# A nanobody against a bacterial NERD domain-containing protein

The nanobody covers a surface of this NERD domain-containing protein where strands meet helices and neighbouring loops. The strands offer valine and leucine side chains, while arginines and asparagines supply charge and hydrogen-bonding groups. All structures and binding effects described here come from computation, not from experiments.

Target sequence: MKVQADGFEFEFPGALDAFIFDDKVAASPRFHGLSHAMKAVDLVVELPADTLFIEVKDFHAPDDYDFRSVLPGDERNVRRQRLNHLRDVLVHKFRDTWLYRWAEREAETPDKPVRYLCLLTLDNGLLGVVNKELRRSLPLQPAGPRWQRPLGQSCVVLNPQRWSTAFPAWTLRRA

Starting nanobody: DVQLQASGGGSVQAGGSLRLSCVASQNLNSDYILGWYRQVPGSQRERVALIFDESTLYAGSVEGRFTISRDNAKNSIYLQMNNLKPEDSAVYYCRAAGKGDYWGQGTQVTVSS

Predicted complex (target, then binder):
Amino acid sequence: MKVQADGFEFEFPGALDAFIFDDKVAASPRFHGLSHAMKAVDLVVELPADTLFIEVKDFHAPDDYDFRSVLPGDERNVRRQRLNHLRDVLVHKFRDTWLYRWAEREAETPDKPVRYLCLLTLDNGLLGVVNKELRRSLPLQPAGPRWQRPLGQSCVVLNPQRWSTAFPAWTLRRA
Amino acid sequence: DVQLQASGGGSVQAGGSLRLSCVASQNLNSDYILGWYRQVPGSQRERVALIFDESTLYAGSVEGRFTISRDNAKNSIYLQMNNLKPEDSAVYYCRAAGKGDYWGQGTQVTVSS
């Protein structure tokens, strides 16, 4: 199955379904109907054993991803603020998509593990920082006696080169 | 060129544990994706576990039972395999993918019921 998001074309051979989840066209059969306060990942892919939530963010220019492009004297604070904002966006997209997918499933449909993939066009150094922050912030492992189930099984942040290395069967190219 | 030497395979009964090791001939920087793959005769090689930066990625069938780790000082990666099942029987290969794509020679894991 082929699907496009944020200037990339993906191919998922063996997928049961692959579709744009953040489809804002109200007449679309895939329109999610979420309120302005909720966020959504770009793609959902249904595999035989797993569900993938895929977020794509293409940083087209150096300033799009340069957490250090700031006024003199404020560099570290603005860099930290930009990282925190990106983290919060990625967390909210996962969490809100999860809630919507939970709410739309029929009660008798078995749950599949959800895996979160973030395709970011950042260099490897910046990816490492985002990976660490996102893994600390996502509710992958429950804690405490009232929180019994994880919301997702894994989270991985990749750039296009690392995607191709990790998932050679899932082809990726710019559209 | 990087050479990878895999070891630690063997035979165990279901429910047992094994630890695979893979030693690189030279220092691998953080740009390499390191991992373990497995193959049964007649099938394609499948991804088991990857490690890169601060991230790990597991196949669904092994998550919660297998743990990948690395020791940069020893140029090594490891796969701790717990609660082994007969379907885990395969040849396990380590891989380093970065500036080049390098594979270990494989180590056999056999899990009997």
């Amino acid at each position: 199955m082929k699907v496009q998001a944020d200037g990339f074309e993906f191919e998922f051979p063996g997928a049961l379904d692959a579709f744009i989840f953040d489809d804002k066209v109200a007449a679309s059969p895939r329109f999610h109907g979420l309120s302005h306060a909720m966020k959504a990942v770009d793609l959902v892919v249904e595999l035989p054993a797993d569900t993938l939530f895929i977020e794509v963010k293409d940083f087209h220019a150096p300033d799009d991803y340069d957490f250090r492009s700031v006024l003199p004297g404020d560099e570290r604070n603005v860099r930290r603020q930009r990282l925190n904002h990106l983290r919060d966006v990625l967390v909210h997209k996962f969490r809100d998509t999860w809630l919507y997918r939970w709410a739309e499933r029929e009660a008798e449909t078995p749950d599949k593990p959800v895996r979160y993939l973030c395709l970011l066009t950042l260099d490897n150094g910046l990816l490492g920082v985002v990976n660490k922050e996102l893994r600390r912030s996502l509710p992958l492992q429950p804690a405490g006696p009232r929180w019994q189930r994880p919301l997702g099984q894994s989270c991985v942040v990749l750039n296009p080169q690392r995607w191709s290395t990790a998932f050679p069967a899932w082809t990726l190219r710019r559209a | 060129d990087v050479q990878l030497q895999a070891s630690g395979g063997g035979s165990v009964q279901a429910g047992g544990s094994l630890r695979l090791s893979c030693v690189a001939s030279q220092n691998l920087n953080s740009d390499y994706i390191l991992g373990w793959y497995r193959q049964v005769p007649g099938s394609q090689r499948e991804r088991v576990a990857l490690i890169f930066d601060e991230s790990t990625l597991y196949a669904g069938s092994v998550e919660g039972r297998f743990t990948i780790s690395r020791d940069n000082a020893k140029n090594s990666i490891y796969l701790q395999m717990n609660n082994l099942k007969p379907e885990d029987s395969a040849v396990y290969y380590c891989r380093a993918a970065g500036k080049g794509d390098y594979w270990g020679q494989g180590t056999q894991v056999t899990v009997s019921s």

Numbering runs sequentially along each chain, without an antibody scheme. Residues named here with numbers below 115 are the binder's, and the rest are the target's. Each variant is compared with the template, the best design so far.

## Variant 1: p.Leu50Phe

Q: Leu50, in the binder's CDR2, rests against target Ala166. What happens with an aromatic ring here?

A: The variant ranks worse and is dropped. It has no reliable modelled placement, possibly because phenylalanine is too bulky for the space beside Ala166.

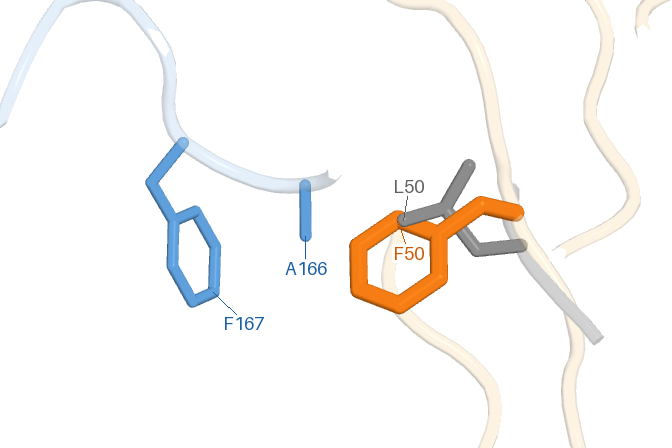
p.Leu50Phe near Ala166 and Phe167, with the old side chain gray, the new one orange and target residues blue. Each close-up shows one of several predicted models, with close polar atoms joined by dashes; some don't hold up in repeat predictions, and the text doesn't count them.

## Variant 2: p.Ile33Gly

Q: Ile33, in CDR1, lies against target Arg162 and Thr165. What does removing its side chain do?

A: The predicted effect is positive, and this becomes the template. Gly33 makes no lasting contact, but binder Phe52 trades Val156 for Thr165. The vacated space may let its ring settle against the helix.

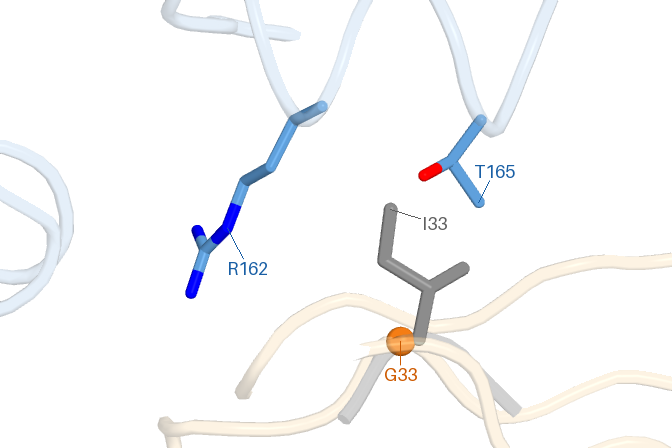
p.Ile33Gly beside target Arg162 and Thr165.

## Variant 3: p.Gly98His

Q: Gly98, in CDR3, only grazes target Gln161. How does histidine fare?

A: It ranks better and is carried forward. His98 forms a backbone hydrogen bond with Gln161, while binder Asp53 loses its salt bridge to Arg162. Replacing flexible glycine may steady the loop for the new bond.

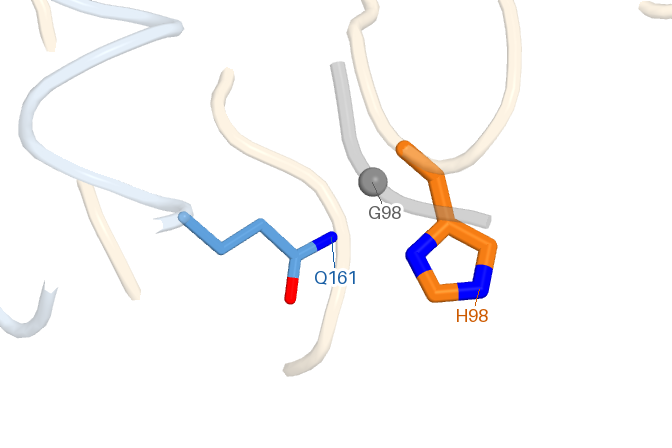
p.Gly98His beside target Gln161.

## Variant 4: p.Ser30Gly, p.Phe52Leu, p.Ser55Asn

Q: Ser30 in CDR1 has a backbone hydrogen bond with target Arg162. In CDR2, Phe52 contacts Leu158, Arg162, Thr165 and Ala166, and Ser55 hydrogen-bonds to Asn131. What if all three change?

A: The predicted effect is strongly negative, so the template stays. No convincing complex emerges. Losing the ring's broad contact could matter, but the mutations cannot be separated.

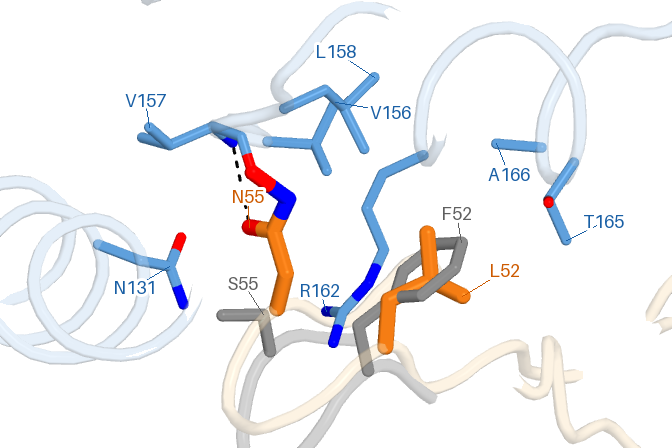
p.Phe52Leu and p.Ser55Asn with target Asn131, Val156, Leu158 and Arg162.

## Variant 5: p.Asp31Tyr

Q: Asp31, in CDR1, hydrogen-bonds to target Asn124. Can tyrosine take its place?

A: This mutation is expected to hurt badly and is discarded. The binder's position becomes uncertain. A large ring probably fits poorly where a short acidic side chain meets the asparagine's amide.

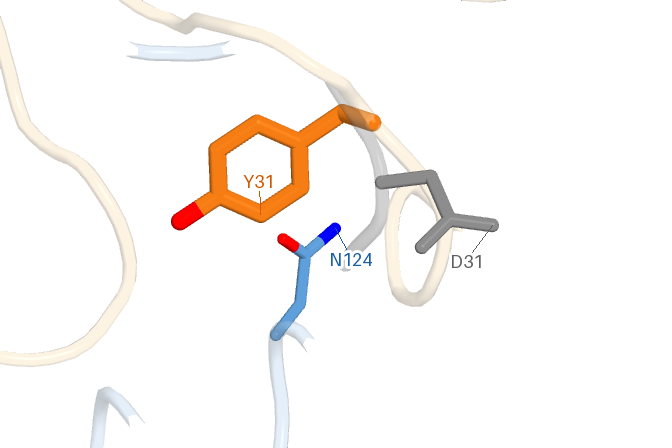
p.Asp31Tyr beside target Asn124.

## Variant 6: p.Phe52Leu, p.His98Asn, p.Lys99Ser

Q: Phe52 spans target Leu158 and the helix carrying Arg162, His98 bonds with Gln161, and Lys99 in CDR3 has no regular partner. What do smaller residues do?

A: They rank far worse and are not kept. The model cannot place the binder with confidence. Leu52 recurs from variant 4, which makes it a suspect without proving it responsible.

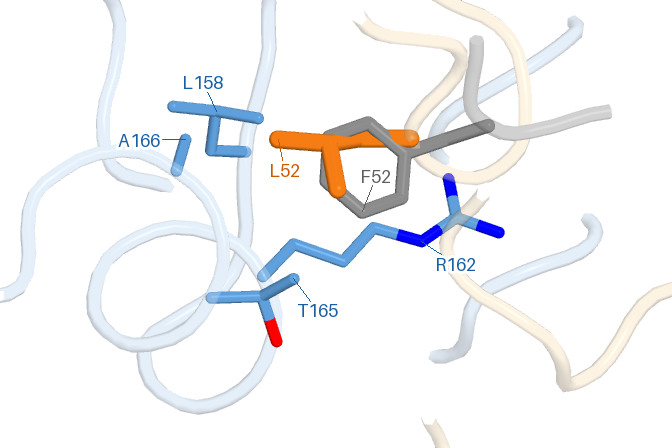
p.Phe52Leu, overlaid on the template's pose, with target Leu158, Arg162, Thr165 and Ala166.

## Variant 7: p.Gly33Ile

Q: Gly33 has no stable target contact. What does restoring isoleucine do now that His98 is present?

A: The predicted effect is negative, and Gly33 stays. Ile33 regains Arg162 and Thr165, and the binder shifts. Phe52 leaves Thr165 and Ala166 for Val156, and Asp53 recovers its salt bridge to Arg162. Ile33 and Phe52 seem to compete for the same helix surface.

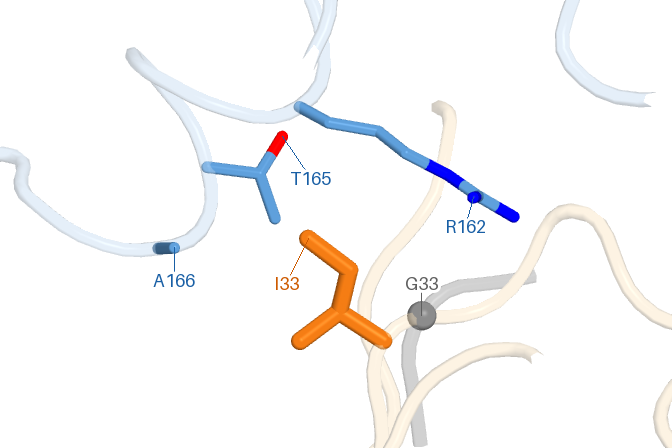
p.Gly33Ile with target Arg162, Thr165 and Ala166.

## Variant 8: p.Phe52Ile

Q: Phe52 lies across target Leu158, Arg162, Thr165 and Ala166. How does a branched aliphatic side chain compare?

A: It is predicted to destabilize the complex greatly and is set aside. No dependable binding arrangement appears. With glycine at 33, isoleucine may leave too much of the helix uncovered.

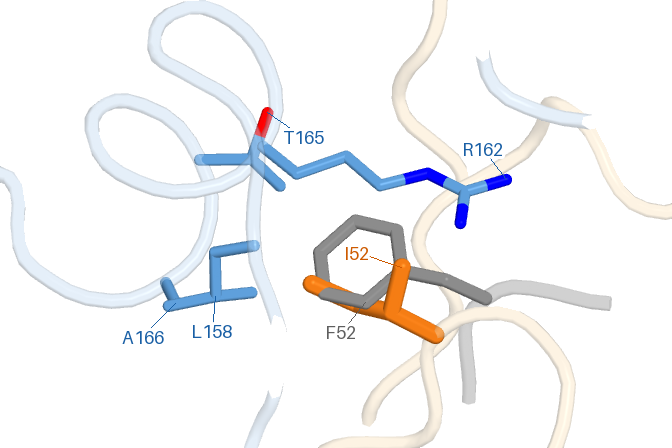
p.Phe52Ile with target Leu158, Arg162, Thr165 and Ala166.

## Variant 9: p.Phe52Gln, p.Glu54Trp, p.Ser55Tyr

Q: In CDR2, Phe52 covers target Leu158 and the adjacent helix, Glu54 brushes Lys132, and Ser55 bonds to Asn131. What follows from making 52 polar and the others aromatic?

A: The variant ranks far worse, leaving the template unchanged. Its docking is unresolved. Weaker nonpolar packing at 52 and crowding near Asn131 are both plausible causes.

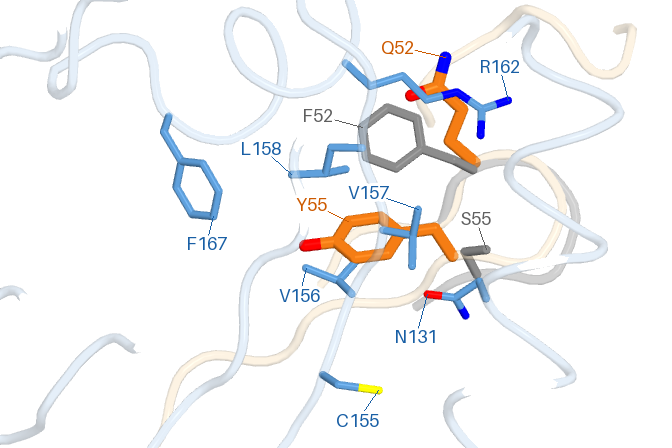
p.Phe52Gln and p.Ser55Tyr, overlaid on the template's pose, with target Asn131, Val156, Leu158 and Arg162.

## Variant 10: p.Leu50Gln, p.Ser55Tyr, p.Arg95Lys

Q: Leu50 touches target Ala166, Ser55 bonds to Asn131, and Arg95 in CDR3 hydrogen-bonds to the backbone of Thr165. How do these replacements fare?

A: Together they are expected to hurt severely and are dropped. No trustworthy pose results. Lysine keeps the charge but lacks arginine's reach and bonding geometry, though either other mutation could be responsible.

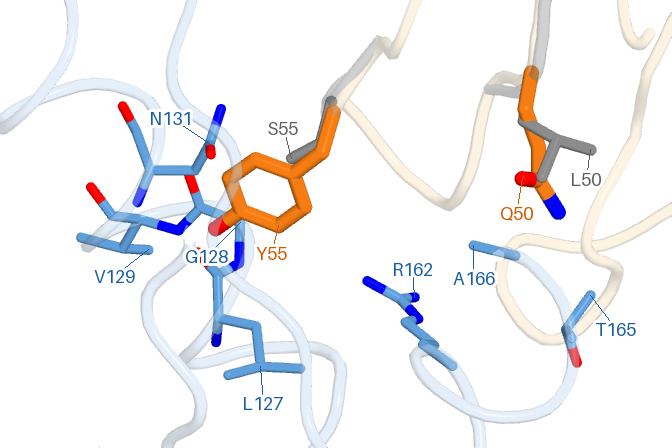
p.Ser55Tyr and p.Leu50Gln, overlaid on the template's pose, with target Gly128, Asn131, Thr165 and Ala166.

## Variant 11: p.Leu50Gly, p.Ser55Ala, p.Arg95Pro

Q: The same binder positions meet target Ala166, Asn131 and Thr165, respectively. What if all their side chains shrink?

A: The predicted effect is again strongly negative, and the template stands. The binder finds no clear position. Ala55 and Pro95 cannot make the original side-chain hydrogen bonds and Gly50 offers little packing, so several losses may add up.

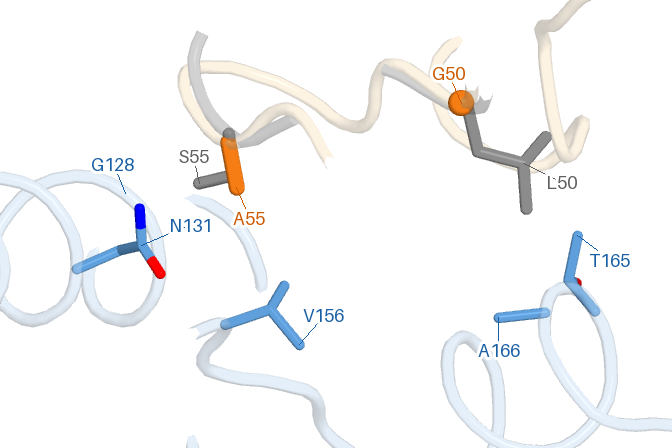
p.Ser55Ala and p.Leu50Gly, overlaid on the template's pose, with target Asn131, Thr165 and Ala166.

## Variant 12: p.Gly33Ile, p.Phe52Ile, p.Lys99Gly

Q: Gly33 and Lys99 lack steady partners, while Phe52 covers target Leu158, Arg162, Thr165 and Ala166. What happens when the mutations of variants 7 and 8 join a glycine at 99?

A: The combination ranks better and becomes the template. In a shifted pose, Ile33 covers Arg162, Thr165 and Ala166, while Ile52 sits on the strand residues Val156 and Leu158. Glu54 gains a salt bridge to Arg135 and Ser55 a bond to the Cys155 backbone. Asp31 swaps Asn124 for a backbone hydrogen bond with Arg162, and framework Arg47 loses its bond to Ala166.

Each isoleucine ranks worse alone, so they probably complement each other, one taking the helix and one the strand. Gly99 has no lasting contact, but its contribution cannot be excluded.

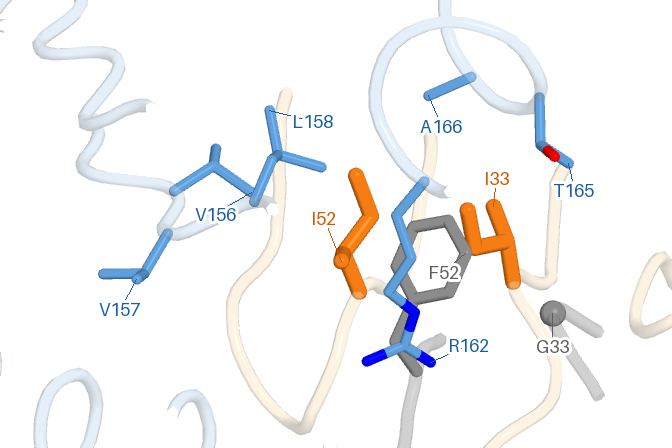
p.Phe52Ile and p.Gly33Ile with target Val156, Leu158, Arg162, Thr165 and Ala166.

## Variant 13: p.Leu57Met, p.Tyr58Asp, p.Ala59Gly

Q: In CDR2, Leu57 contacts target Arg115 and Phe167, Tyr58 has a backbone hydrogen bond with Arg115, and Ala59 skims that arginine. What does changing this stretch do?

A: It is predicted to stabilize the complex, and all three mutations are kept. Met57 extends its contacts to Leu117 and Val156. Asp58 retains the backbone bond and adds a salt bridge to Arg115 as framework Glu63 loses its own, while Gly59 remains marginal. Leu50 gains Phe167, Asp53 bonds to Asn131, and Ser55 releases Cys155. Methionine's flexible reach and aspartate's charge could both contribute.

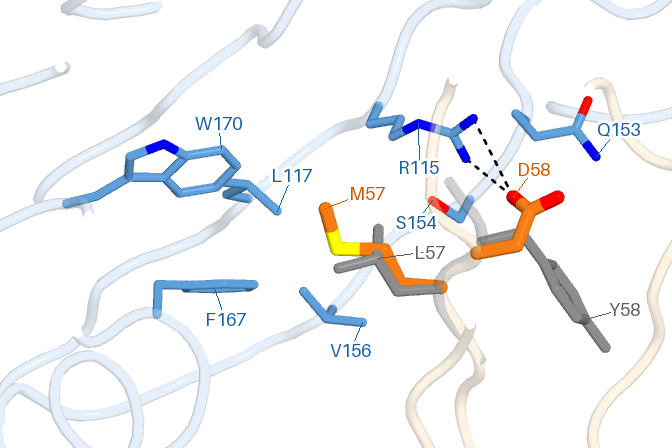
p.Leu57Met and p.Tyr58Asp with target Arg115, Leu117, Val156 and Phe167.

## Variant 14: p.Ile52Phe, p.Ser55Thr, p.Arg95Asn

Q: Ile52 rests on target Val156 and Leu158, Ser55 bonds to Asn131, and Arg95 bonds to and lies against Thr165. How does this set compare?

A: It ranks far worse and is not adopted. The modelled placement is unreliable. Phe52 may compete with Ile33 again, and Asn95 may fall short of Thr165, but no mutation is isolated.

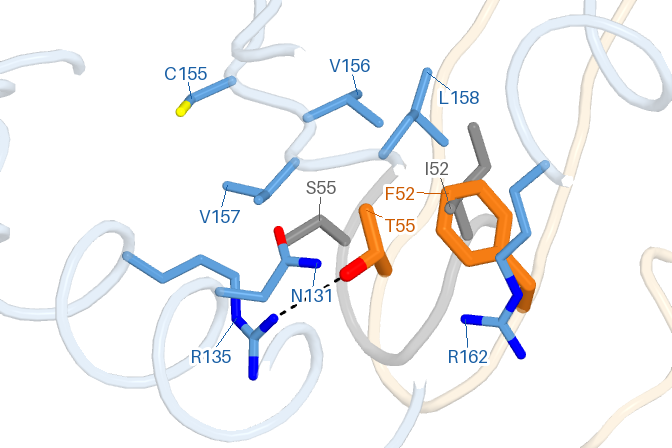
p.Ile52Phe and p.Ser55Thr with target Asn131, Val156 and Leu158.

## Variant 15: p.Ile33Gly, p.Ile52Leu, p.Ala97Gly

Q: Ile33 covers target Arg162, Thr165 and Ala166, Ile52 covers Val156 and Leu158, and Ala97 in CDR3 just reaches Thr165. What is the effect of these replacements?

A: They are expected to hurt greatly, so the template remains. No credible pose is found. As in variant 8, Gly33 without a ring at 52 may leave the helix underpacked, though Gly97 could also matter.

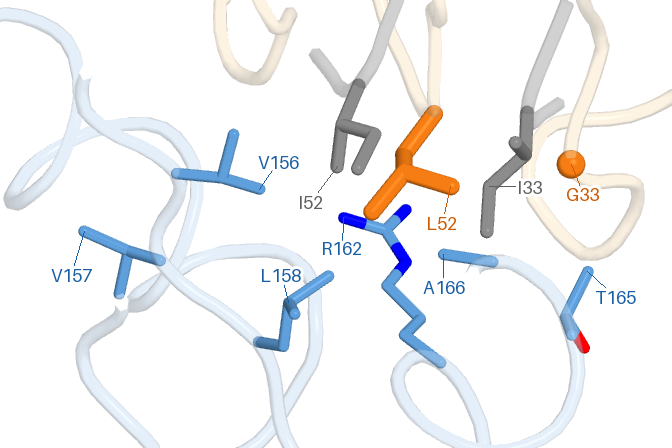
p.Ile52Leu and p.Ile33Gly with target Val156, Leu158, Arg162, Thr165 and Ala166.

## The resulting design

Variant 13 is the best overall, ranking far better than the start with a confidently predicted interface. It carries p.Phe52Ile, p.Leu57Met, p.Tyr58Asp, p.Ala59Gly, p.Gly98His and p.Lys99Gly, with position 33 back at isoleucine.

Final nanobody: DVQLQASGGGSVQAGGSLRLSCVASQNLNSDYILGWYRQVPGSQRERVALIIDESTMDGGSVEGRFTISRDNAKNSIYLQMNNLKPEDSAVYYCRAAHGGDYWGQGTQVTVSS

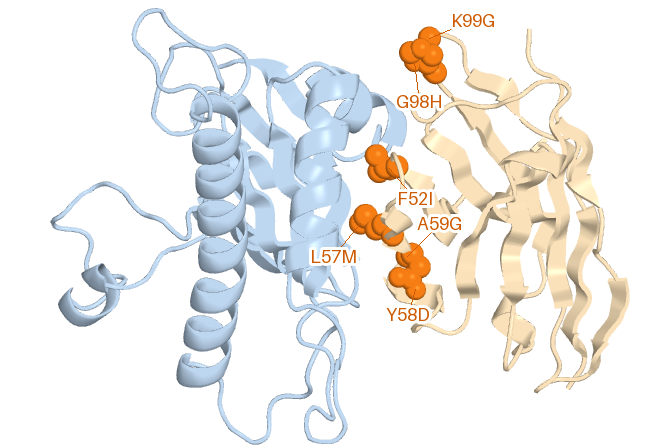
The final complex, with the target pale blue, the binder pale orange and side chains that differ from the start as orange spheres.

## What this target wants

The predictions favor a nonpolar centre in which binder positions 33 and 52 are chosen together. The best design puts Ile33 against target Arg162, Thr165 and Ala166, and Ile52 against Val156 and Leu158. Leu50 covers Ala166 and Phe167, and flexible Met57 reaches Leu117, Val156 and Phe167.

Around this centre, they favor short polar residues: Asp31 toward Asn124, Asp53 and Ser55 toward Asn131, and acidic Asp58 toward Arg115. Long Arg95 reaches the Thr165 backbone. Support for Ser55, Met57, Asp58 and Arg95 comes from contacts and grouped mutations only. Histidine is preferred to glycine at 98, although its Gln161 bond is not among the final contacts.

The predictions argue against phenylalanine at 50, tyrosine at 31, and glycine at 33 without Phe52 beside it. Because neighbouring side chains share this surface, a mutation that ranks poorly alone can still belong in a favored combination.